The target was a TonB-dependent receptor from Tenacibaculum, possibly just one domain of it. The binding site spanned strands and loops, where acidic side chains lay among aromatic and aliphatic ones.

Target sequence: MFKKTPFFFLMIFSVALSAQISLKGKVYDEYLDPLPNVSIKSLQSTAATTSTSAGDFTLIIARKLPCIIQVSATGHKKEVIQIKSLDQELNIVLKELK

Starting antibody Fv: VH: QVQLQESGPGLVKPSETLSLTCTVSGFSVSMEPWHWVRQAPGKGLEWLGVILGTGDRDYNTPFTSRLTISVDTSKNQFSLKLSSVTAADTAVYYCARVWRRVLDHWGQGTLVTVSS VL: EIVLTQSPDFQSVTPKEKVTITCRASQSVNSYLHWYQQKPDQSPKLLIKHASTLESGIPSRFSGSGSGTDFTLTINSLEAEDAATYYCQQAHSRSLTFGQGTKLEIK

Structure prediction before any mutation:
């Protein structure tokens, strides 16, 4: 049994795990009330999360900018947002559907 | 836990710009909506405007041409500038935080007098 | 603009009495109506949120009721410390407005 295959596989897997970023933000309605249970999804991966009762979210994605996220909630207009930098504030305001 | 403190000059000359700062502790200024409210002596409360982060803002209609609200995230502060002031702008100025559409935390207020 | 009209503007009251203050909105604000107490030389203090929800730490003698356009703040068995000015405030829109205030004084 040769050792080179398991060791090489572990090294590749370790490098991939270090290439993640954490997108943090908060979702509001038009009245600046925090929105709970909002869906936040990457359009470029399977990464997804939901907002808390305080409207907070943390989405973990691969380190690759720009990235595109979709923000949606029942009764609200869907928002698609391009994230260009980690310095970008993610204060997201969703408008109600008519 | 959230504490708000207004600061700035107590006296401003007519036609000049009133400038105030609200220092926030216990919360990040960049992640919440922040309000300015004023009260002329012996009068009621008047909402001036709101800012969310460094970008989104709304101002009360009479003030849209004179009012600027801004955020300085490095100092955890937000500020008010009111241009072309008159004696009618003499008031106690409050900064406040909103939670669930309620102004639940207020600063102590600072009196600004507009006088020659 | 949503105009809030309070009644009365002023009331001289005796301790232990029941006091009622009204707030009428020029259009429906649903339940987005809040009540504040302000004592001389102090900032406003939240009493009642969302028409009827008592804020934590506020005495149970305070209560609020109403929805739509007509709202009431009630003080059951007034205490001397309740001498203050009371304001209603709507948050139905992003442009907040306050009522003109109701001043309560102790006889």
């Amino acid at each position: 049994m040769f050792k080179k295959t398991p060791f090489f596989f572990l090294m590749i897997f370790s490098v991939a795990l270090s290439a993640q970023i954490s997108l943090k933000g908060k979702v509001y309605d038009e009245y600046l009330d925090p929105l709970p249970n909002v869906s936040i999804k990457s359009l470029q991966s399977t990464a997804a999360t939901t907002s808390t009762s305080a409207g907070d979210f943390t989405l973990i994605i691969a380190r690759k900018l720009p990235c595109i996220i979709q923000v949606s909630a029942t009764g609200h207009k869907k928002e698609v947002i391009q994230i260009k930098s980690l310095d970008q504030e993610l204060n997201i305001v969703l408008k109600e559907l008519k | 836990q959230v504490q708000l403190q207004e600061s700035g000059p107590g006296l401003v000359k007519p036609s000049e710009t009133l400038s105030l700062t609200c220092t926030v502790s216990g919360f990040s200024v960049s992640m919440e909506p922040w309000h300015w409210v004023r009260q002329a002596p012996g009068k009621g409360l008047e909402w001036l405007g709101v800012i969310l982060g460094t970008g989104d803002r709304d101002y009360n209609t009479p003030f849209t041409s004179r009012l600027t609200i801004s955020v300085d995230t490095s100092k955890n502060q937000f500020s008010l500038k009111l241009s072309s002031v008159t004696a009618a702008d003499t008031a106690v100025y409050y900064c406040a935080r909103v939670w669930r559409r309620v102004l639940d935390h207020w600063g102590q207020g600072t009196l600004v007098t507009v006088s020659s | 603009e949503i105009v809030l009209t309070q009644s009365p503007d002023f009331q001289s009251v005796t301790p232990k009495e029941k006091v009622t203050i009204t707030c009428r909105a020029s259009q429906s604000v649903n339940s987005y109506l809040h009540w504040y107490q302000q004592k001389p030389d102090q900032s406003p203090k939240l009493l009642i949120k969302h028409a009827s929800t008592l804020e934590s730490g506020i005495p149970s003698r305070f209560s609020g009721s109403g929805s739509g356009t007509d709202f009431t703040l009630t003080i059951n068995s007034l205490e001397a410390e309740d001498a203050a000015t009371y304001y209603c405030q709507q948050a139905h829109s992003r442009s907040l407005t306050f009522g003109q205030g109701t001043k309560l004084e102790i006889k």

Heavy- and light-chain residues carry the prefixes H: and L:, while target residues have none. Numbering is sequential along each chain. All structures and outcomes were model predictions, so experiments might show different effects on binding.

In the starting design, the first baseline, H:Pro33, H:Val50 and L:Arg94 gathered around target Leu32. The backbone of H:Met31 hydrogen-bonded to Tyr28, H:Trp99 rested against Pro34 and Ala54, and H:Glu32 and H:Arg101 supplied salt bridges.

## Candidate 1

H:p.Arg101Tyr, in CDR-H3, ranked worse than the baseline. The arginine had formed salt bridges with Asp29 and Asp33 while lying against Tyr31. Tyrosine could not be placed reliably, but it lacks the positive charge that suits those aspartates, a likely reason for the decline.

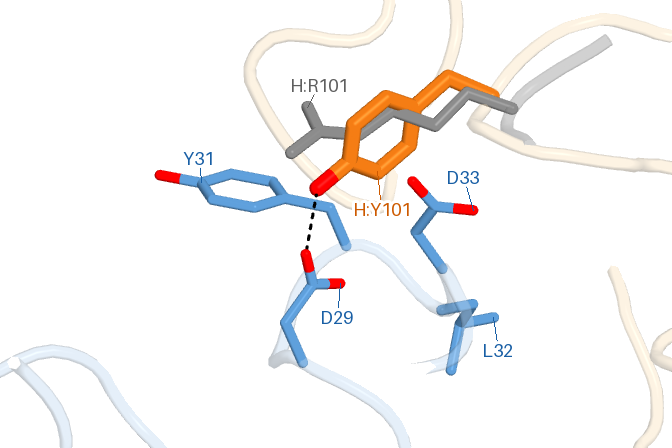
H:p.Arg101Tyr is shown with the old side chain in gray, the new one in orange, and target Asp29, Tyr31, Leu32 and Asp33 in blue. Here and below, any dashes link polar atoms that lie close in one sampled model; a bond that most other predictions lack is treated as absent in the text.

## Candidate 2

H:p.Ser30Arg, in CDR-H1, came out behind in the prediction. Serine had only grazed Glu89 and Asn91, and the arginine's position was uncertain. A nearby glutamate was evidently not enough to make a long, positive side chain useful.

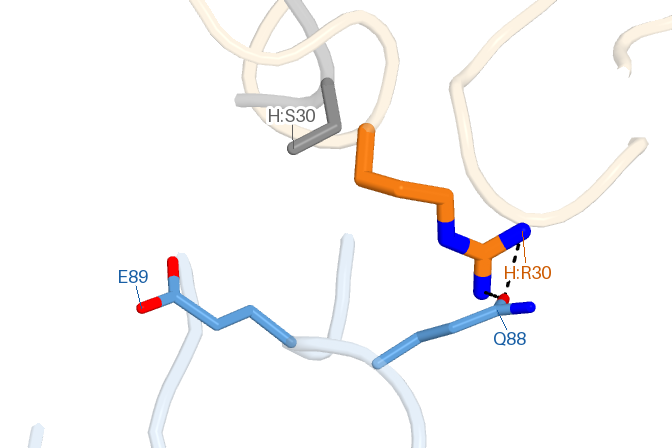
H:p.Ser30Arg is shown with target Gln88 and Glu89.

## Candidate 3

The CDR-H2 edit H:p.Leu52Ile was inferior by the score. Leucine had fitted against the strand residues Tyr28 and Asn91, whereas isoleucine had no dependable placement. Both are hydrophobic and equal in size, so branching closer to the backbone may have spoiled the fit.

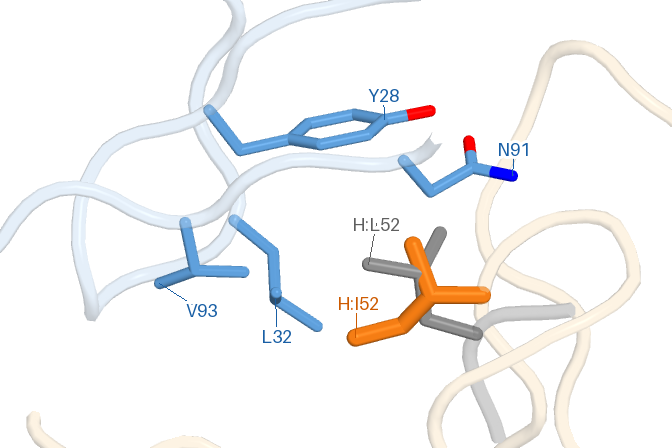
H:p.Leu52Ile appears with target Tyr28, Leu32, Asn91 and Val93.

## Candidate 4

H:p.Ser30Gln ranked about level with the baseline. Where serine had made only glancing contact, glutamine leaned on Gln88 and formed a backbone hydrogen bond to Asn91. The added contacts brought no predicted advantage, and serine stayed.

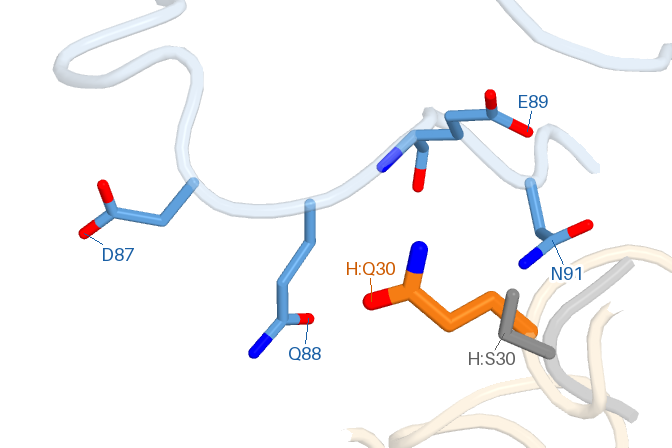
H:p.Ser30Gln is drawn with target Asp87, Gln88, Glu89 and Asn91.

## Candidate 5

H:p.Arg100Glu, in CDR-H3, was expected to hurt. Arginine had only brushed Asp33, and glutamate could not be positioned with confidence. Repulsion from that aspartate was plausible, though losing the arginine may itself have been the cost.

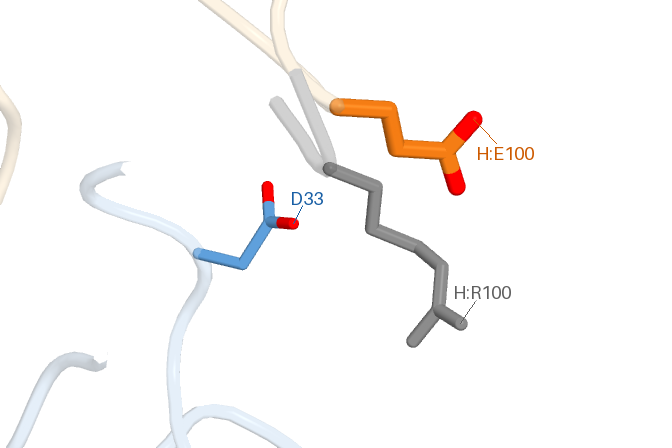
H:p.Arg100Glu is shown with target Asp33.

## Candidate 6

H:p.Val98Phe, also in CDR-H3, ranked better and became the baseline. Valine had made no lasting contact with the target, but phenylalanine reached Leu32. The larger ring probably helped bury a hydrophobic side chain that the binder already partly surrounded.

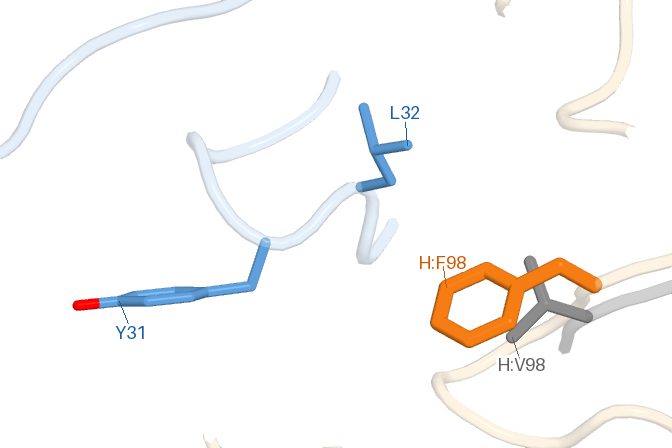
H:p.Val98Phe appears with target Tyr31 and Leu32.

## Candidate 7

H:p.Asp56Phe, in CDR-H2, came out ahead in the prediction and was carried forward with H:Phe98. Aspartate had scarcely reached Val93, while phenylalanine settled against both Leu32 and Val93. A nonpolar ring likely suited this patch better than a carboxylate, which is costly to remove from water. Elsewhere, L:Arg94 gained a hydrogen bond to the backbone of Glu30.

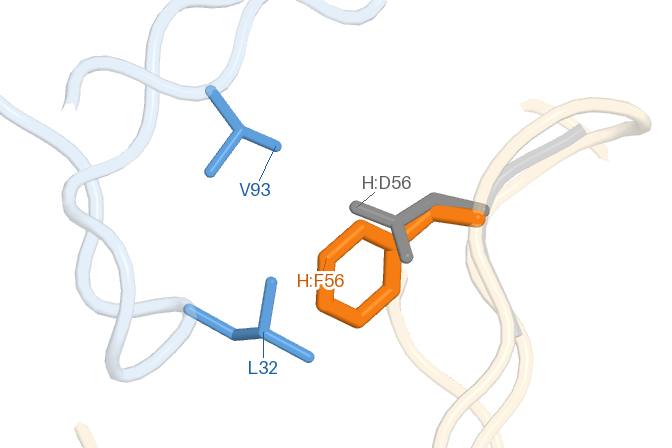
H:p.Asp56Phe is drawn with target Leu32 and Val93.

## Candidate 8

H:p.Arg101Gly ranked far worse than the updated baseline. The variant's placement was unreliable, but glycine has no side chain to pair with Asp29 and Asp33 or to cover Tyr31. Together with the tyrosine result, this suggested that the position needed arginine's charge and reach.

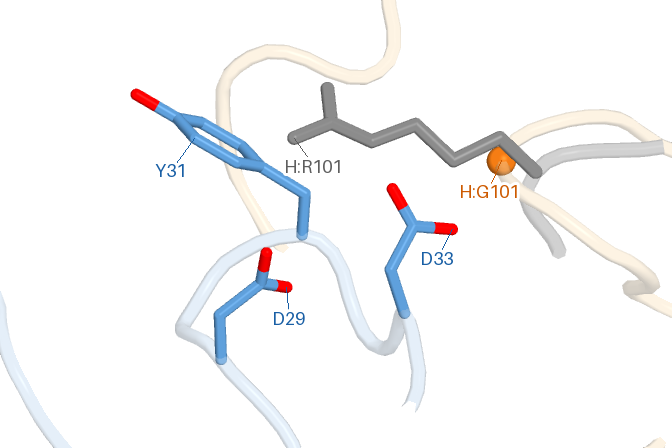
H:p.Arg101Gly is shown with target Asp29, Tyr31 and Asp33.

## Candidate 9

H:p.Leu52Glu fell far behind in the prediction. Leucine had offered a nonpolar surface to Tyr28 and Asn91, and no trustworthy arrangement emerged for glutamate. A charge was probably unwelcome in a spot that had not tolerated even isoleucine.

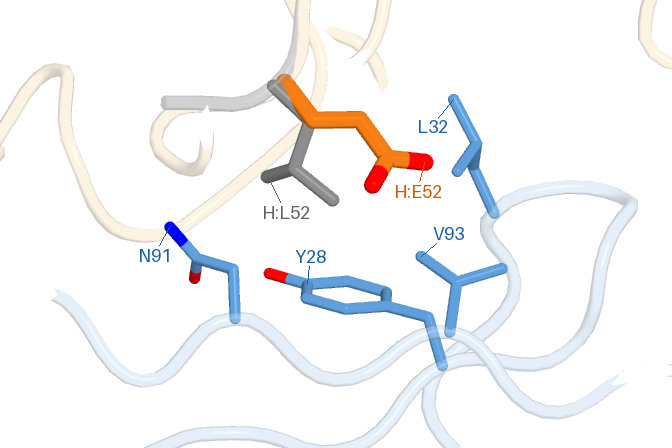
H:p.Leu52Glu is overlaid on the earlier design's pose, with target Tyr28, Leu32, Asn91 and Val93.

## Candidate 10

By the score, H:p.Arg100Gly was inferior. In the current baseline, H:Arg100 lay against Pro34 and hydrogen-bonded to the backbone of Ser53. Glycine merely skimmed Asp33, and neighboring H:Arg101 lost its salt bridge to that residue, so the damage seemed to extend beyond the edited position.

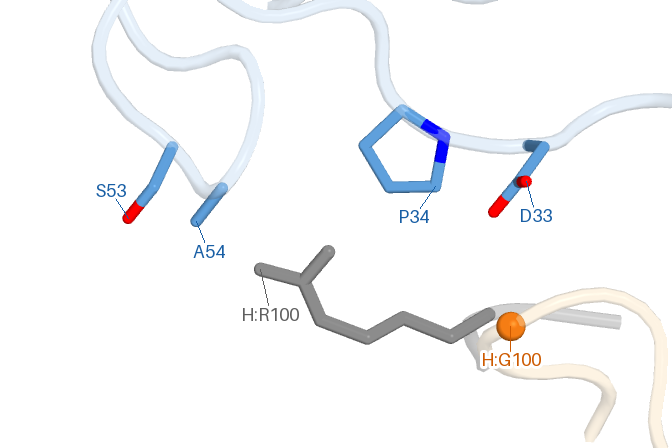
H:p.Arg100Gly appears with target Asp33, Pro34, Ser53 and Ala54.

## Candidate 11

H:p.Arg100Ser ranked worse. Serine also gave up the Pro34 and Ser53 contacts for a faint touch on Asp33, this time without the neighboring salt bridge being lost. The simplest reading of the glutamate, glycine and serine results was that arginine's own side chain mattered.

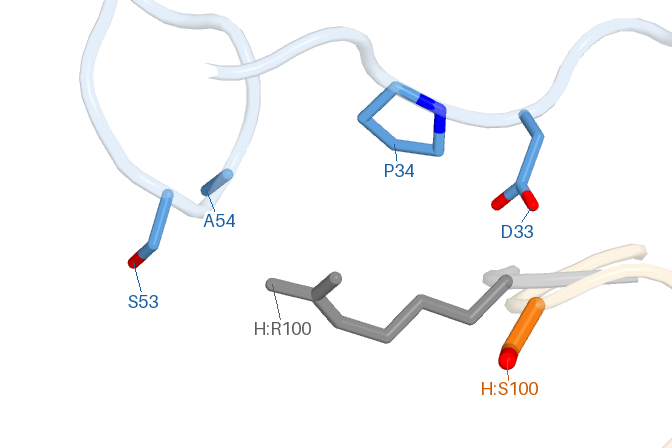
H:p.Arg100Ser is drawn with target Asp33, Pro34, Ser53 and Ala54.

## Candidate 12

The CDR-H1 edit H:p.Glu32Tyr was expected to make little difference and was not kept. A salt bridge with Lys26 gave way to marginal contact with Tyr28. The bridge may have been worth little, as happens when pairing charges barely repays their lost hydration.

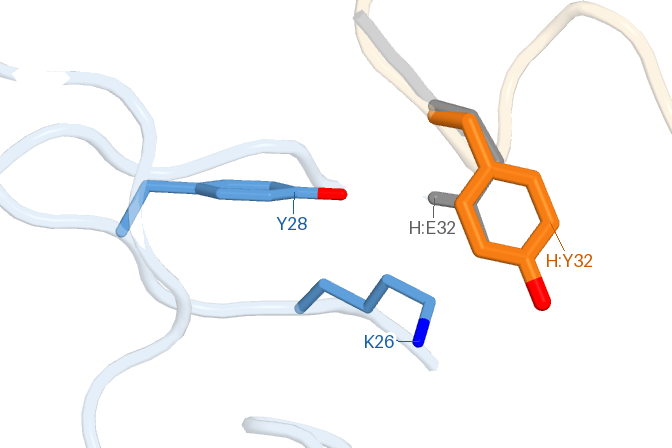
H:p.Glu32Tyr is shown with target Lys26 and Tyr28.

## Candidate 13

H:p.Gly53Ser, in CDR-H2, was far inferior by the score. Glycine had hardly met Glu89 and Asn91. Serine hydrogen-bonded to Asn91, and H:Thr54 gained contact with Leu90 and Asn91, so the contacts did not explain the drop. Perhaps the loop needed a backbone shape that only glycine adopts easily.

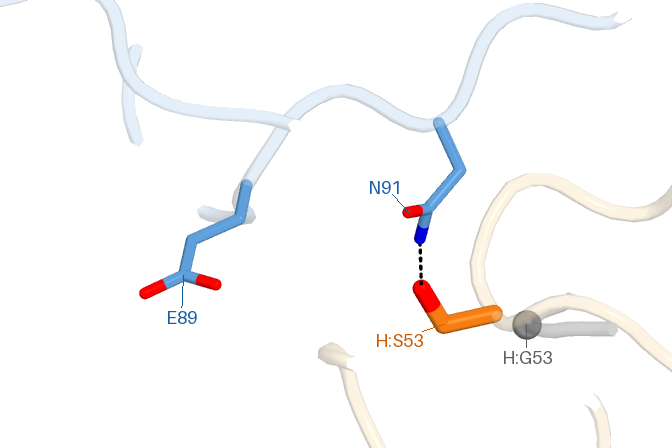
H:p.Gly53Ser appears with target Glu89 and Asn91.

## Candidate 14

H:p.Thr54Lys, in the same loop, was expected to help and joined the baseline. The backbone hydrogen bond to Glu89 persisted, while threonine's side-chain bond to it disappeared. No new contact accounted for the gain, although longer-range attraction between lysine and that glutamate could have contributed.

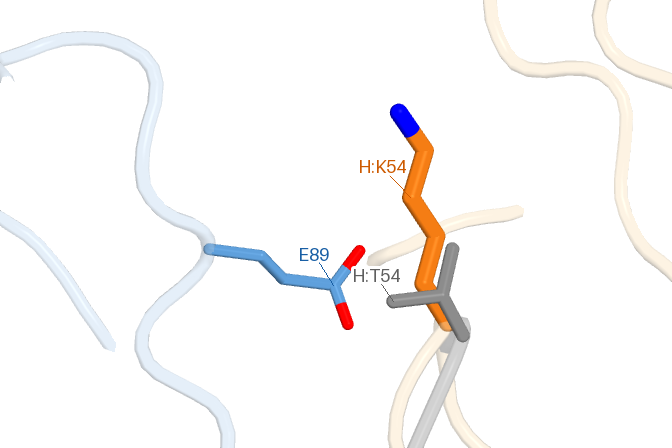
H:p.Thr54Lys is drawn with target Glu89.

## Candidate 15

H:p.Met31Ser, in CDR-H1, came out about even, so methionine remained. Serine lost the contact with Lys26 but preserved the backbone hydrogen bond to Tyr28. This position appeared to work mainly through its backbone.

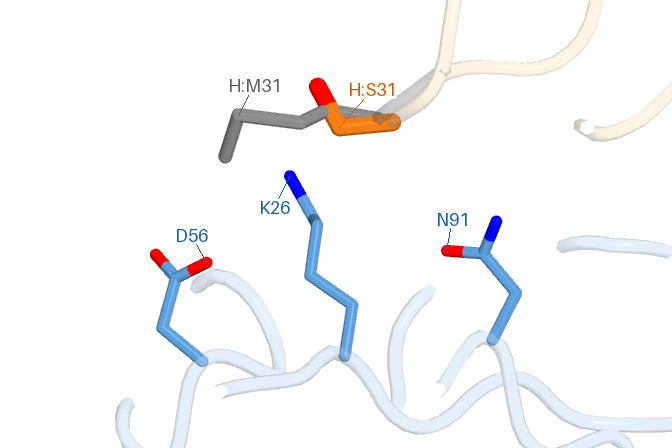
H:p.Met31Ser is shown with target Lys26, Asp56 and Asn91.

## Candidate 16

L:p.His92Tyr, in CDR-L3, left the ranking essentially unchanged and was not adopted. Histidine and tyrosine each only grazed Tyr31, consistent with a position at the rim of the interface.

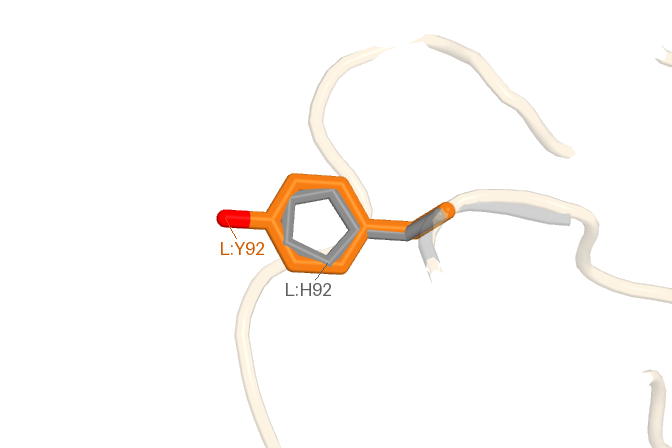
L:p.His92Tyr is shown with no target residue close enough to be drawn.

## The resulting design

The best design combined H:p.Val98Phe, H:p.Asp56Phe and H:p.Thr54Lys. It ranked far better than the start, and its interface was predicted with confidence.

Final sequence: VH: QVQLQESGPGLVKPSETLSLTCTVSGFSVSMEPWHWVRQAPGKGLEWLGVILGKGFRDYNTPFTSRLTISVDTSKNQFSLKLSSVTAADTAVYYCARFWRRVLDHWGQGTLVTVSS VL: EIVLTQSPDFQSVTPKEKVTITCRASQSVNSYLHWYQQKPDQSPKLLIKHASTLESGIPSRFSGSGSGTDFTLTINSLEAEDAATYYCQQAHSRSLTFGQGTKLEIK

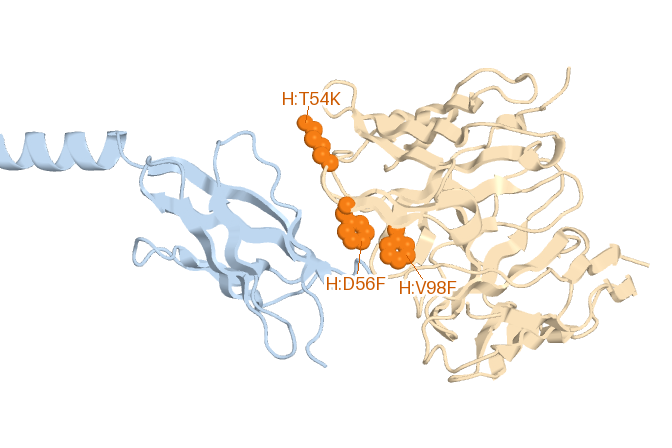
The whole final complex is shown with the target in pale blue, the binder in pale orange, and side chains that differ from the start as orange spheres.

## What the predictions favored

The predictions favored hydrophobic cover around target Leu32 and Val93, with H:Phe56 and H:Phe98 adding to H:Pro33, H:Val50 and L:Arg94. They also favored positive side chains in particular places: H:Arg101 against Asp29 and Asp33, H:Arg100 beside Pro34 and Ser53, and H:Lys54 near Glu89. H:Trp99 covered Pro34 and Ala54 but was never varied.

The edits tried at H:Met31, H:Glu32 and L:His92 mattered little, and H:Ser30 tolerated glutamine but not arginine. The changes to avoid, by these predictions, were replacing H:Arg100 or H:Arg101, altering the shape or charge of H:Leu52 against Tyr28, and giving H:Gly53 even a small side chain.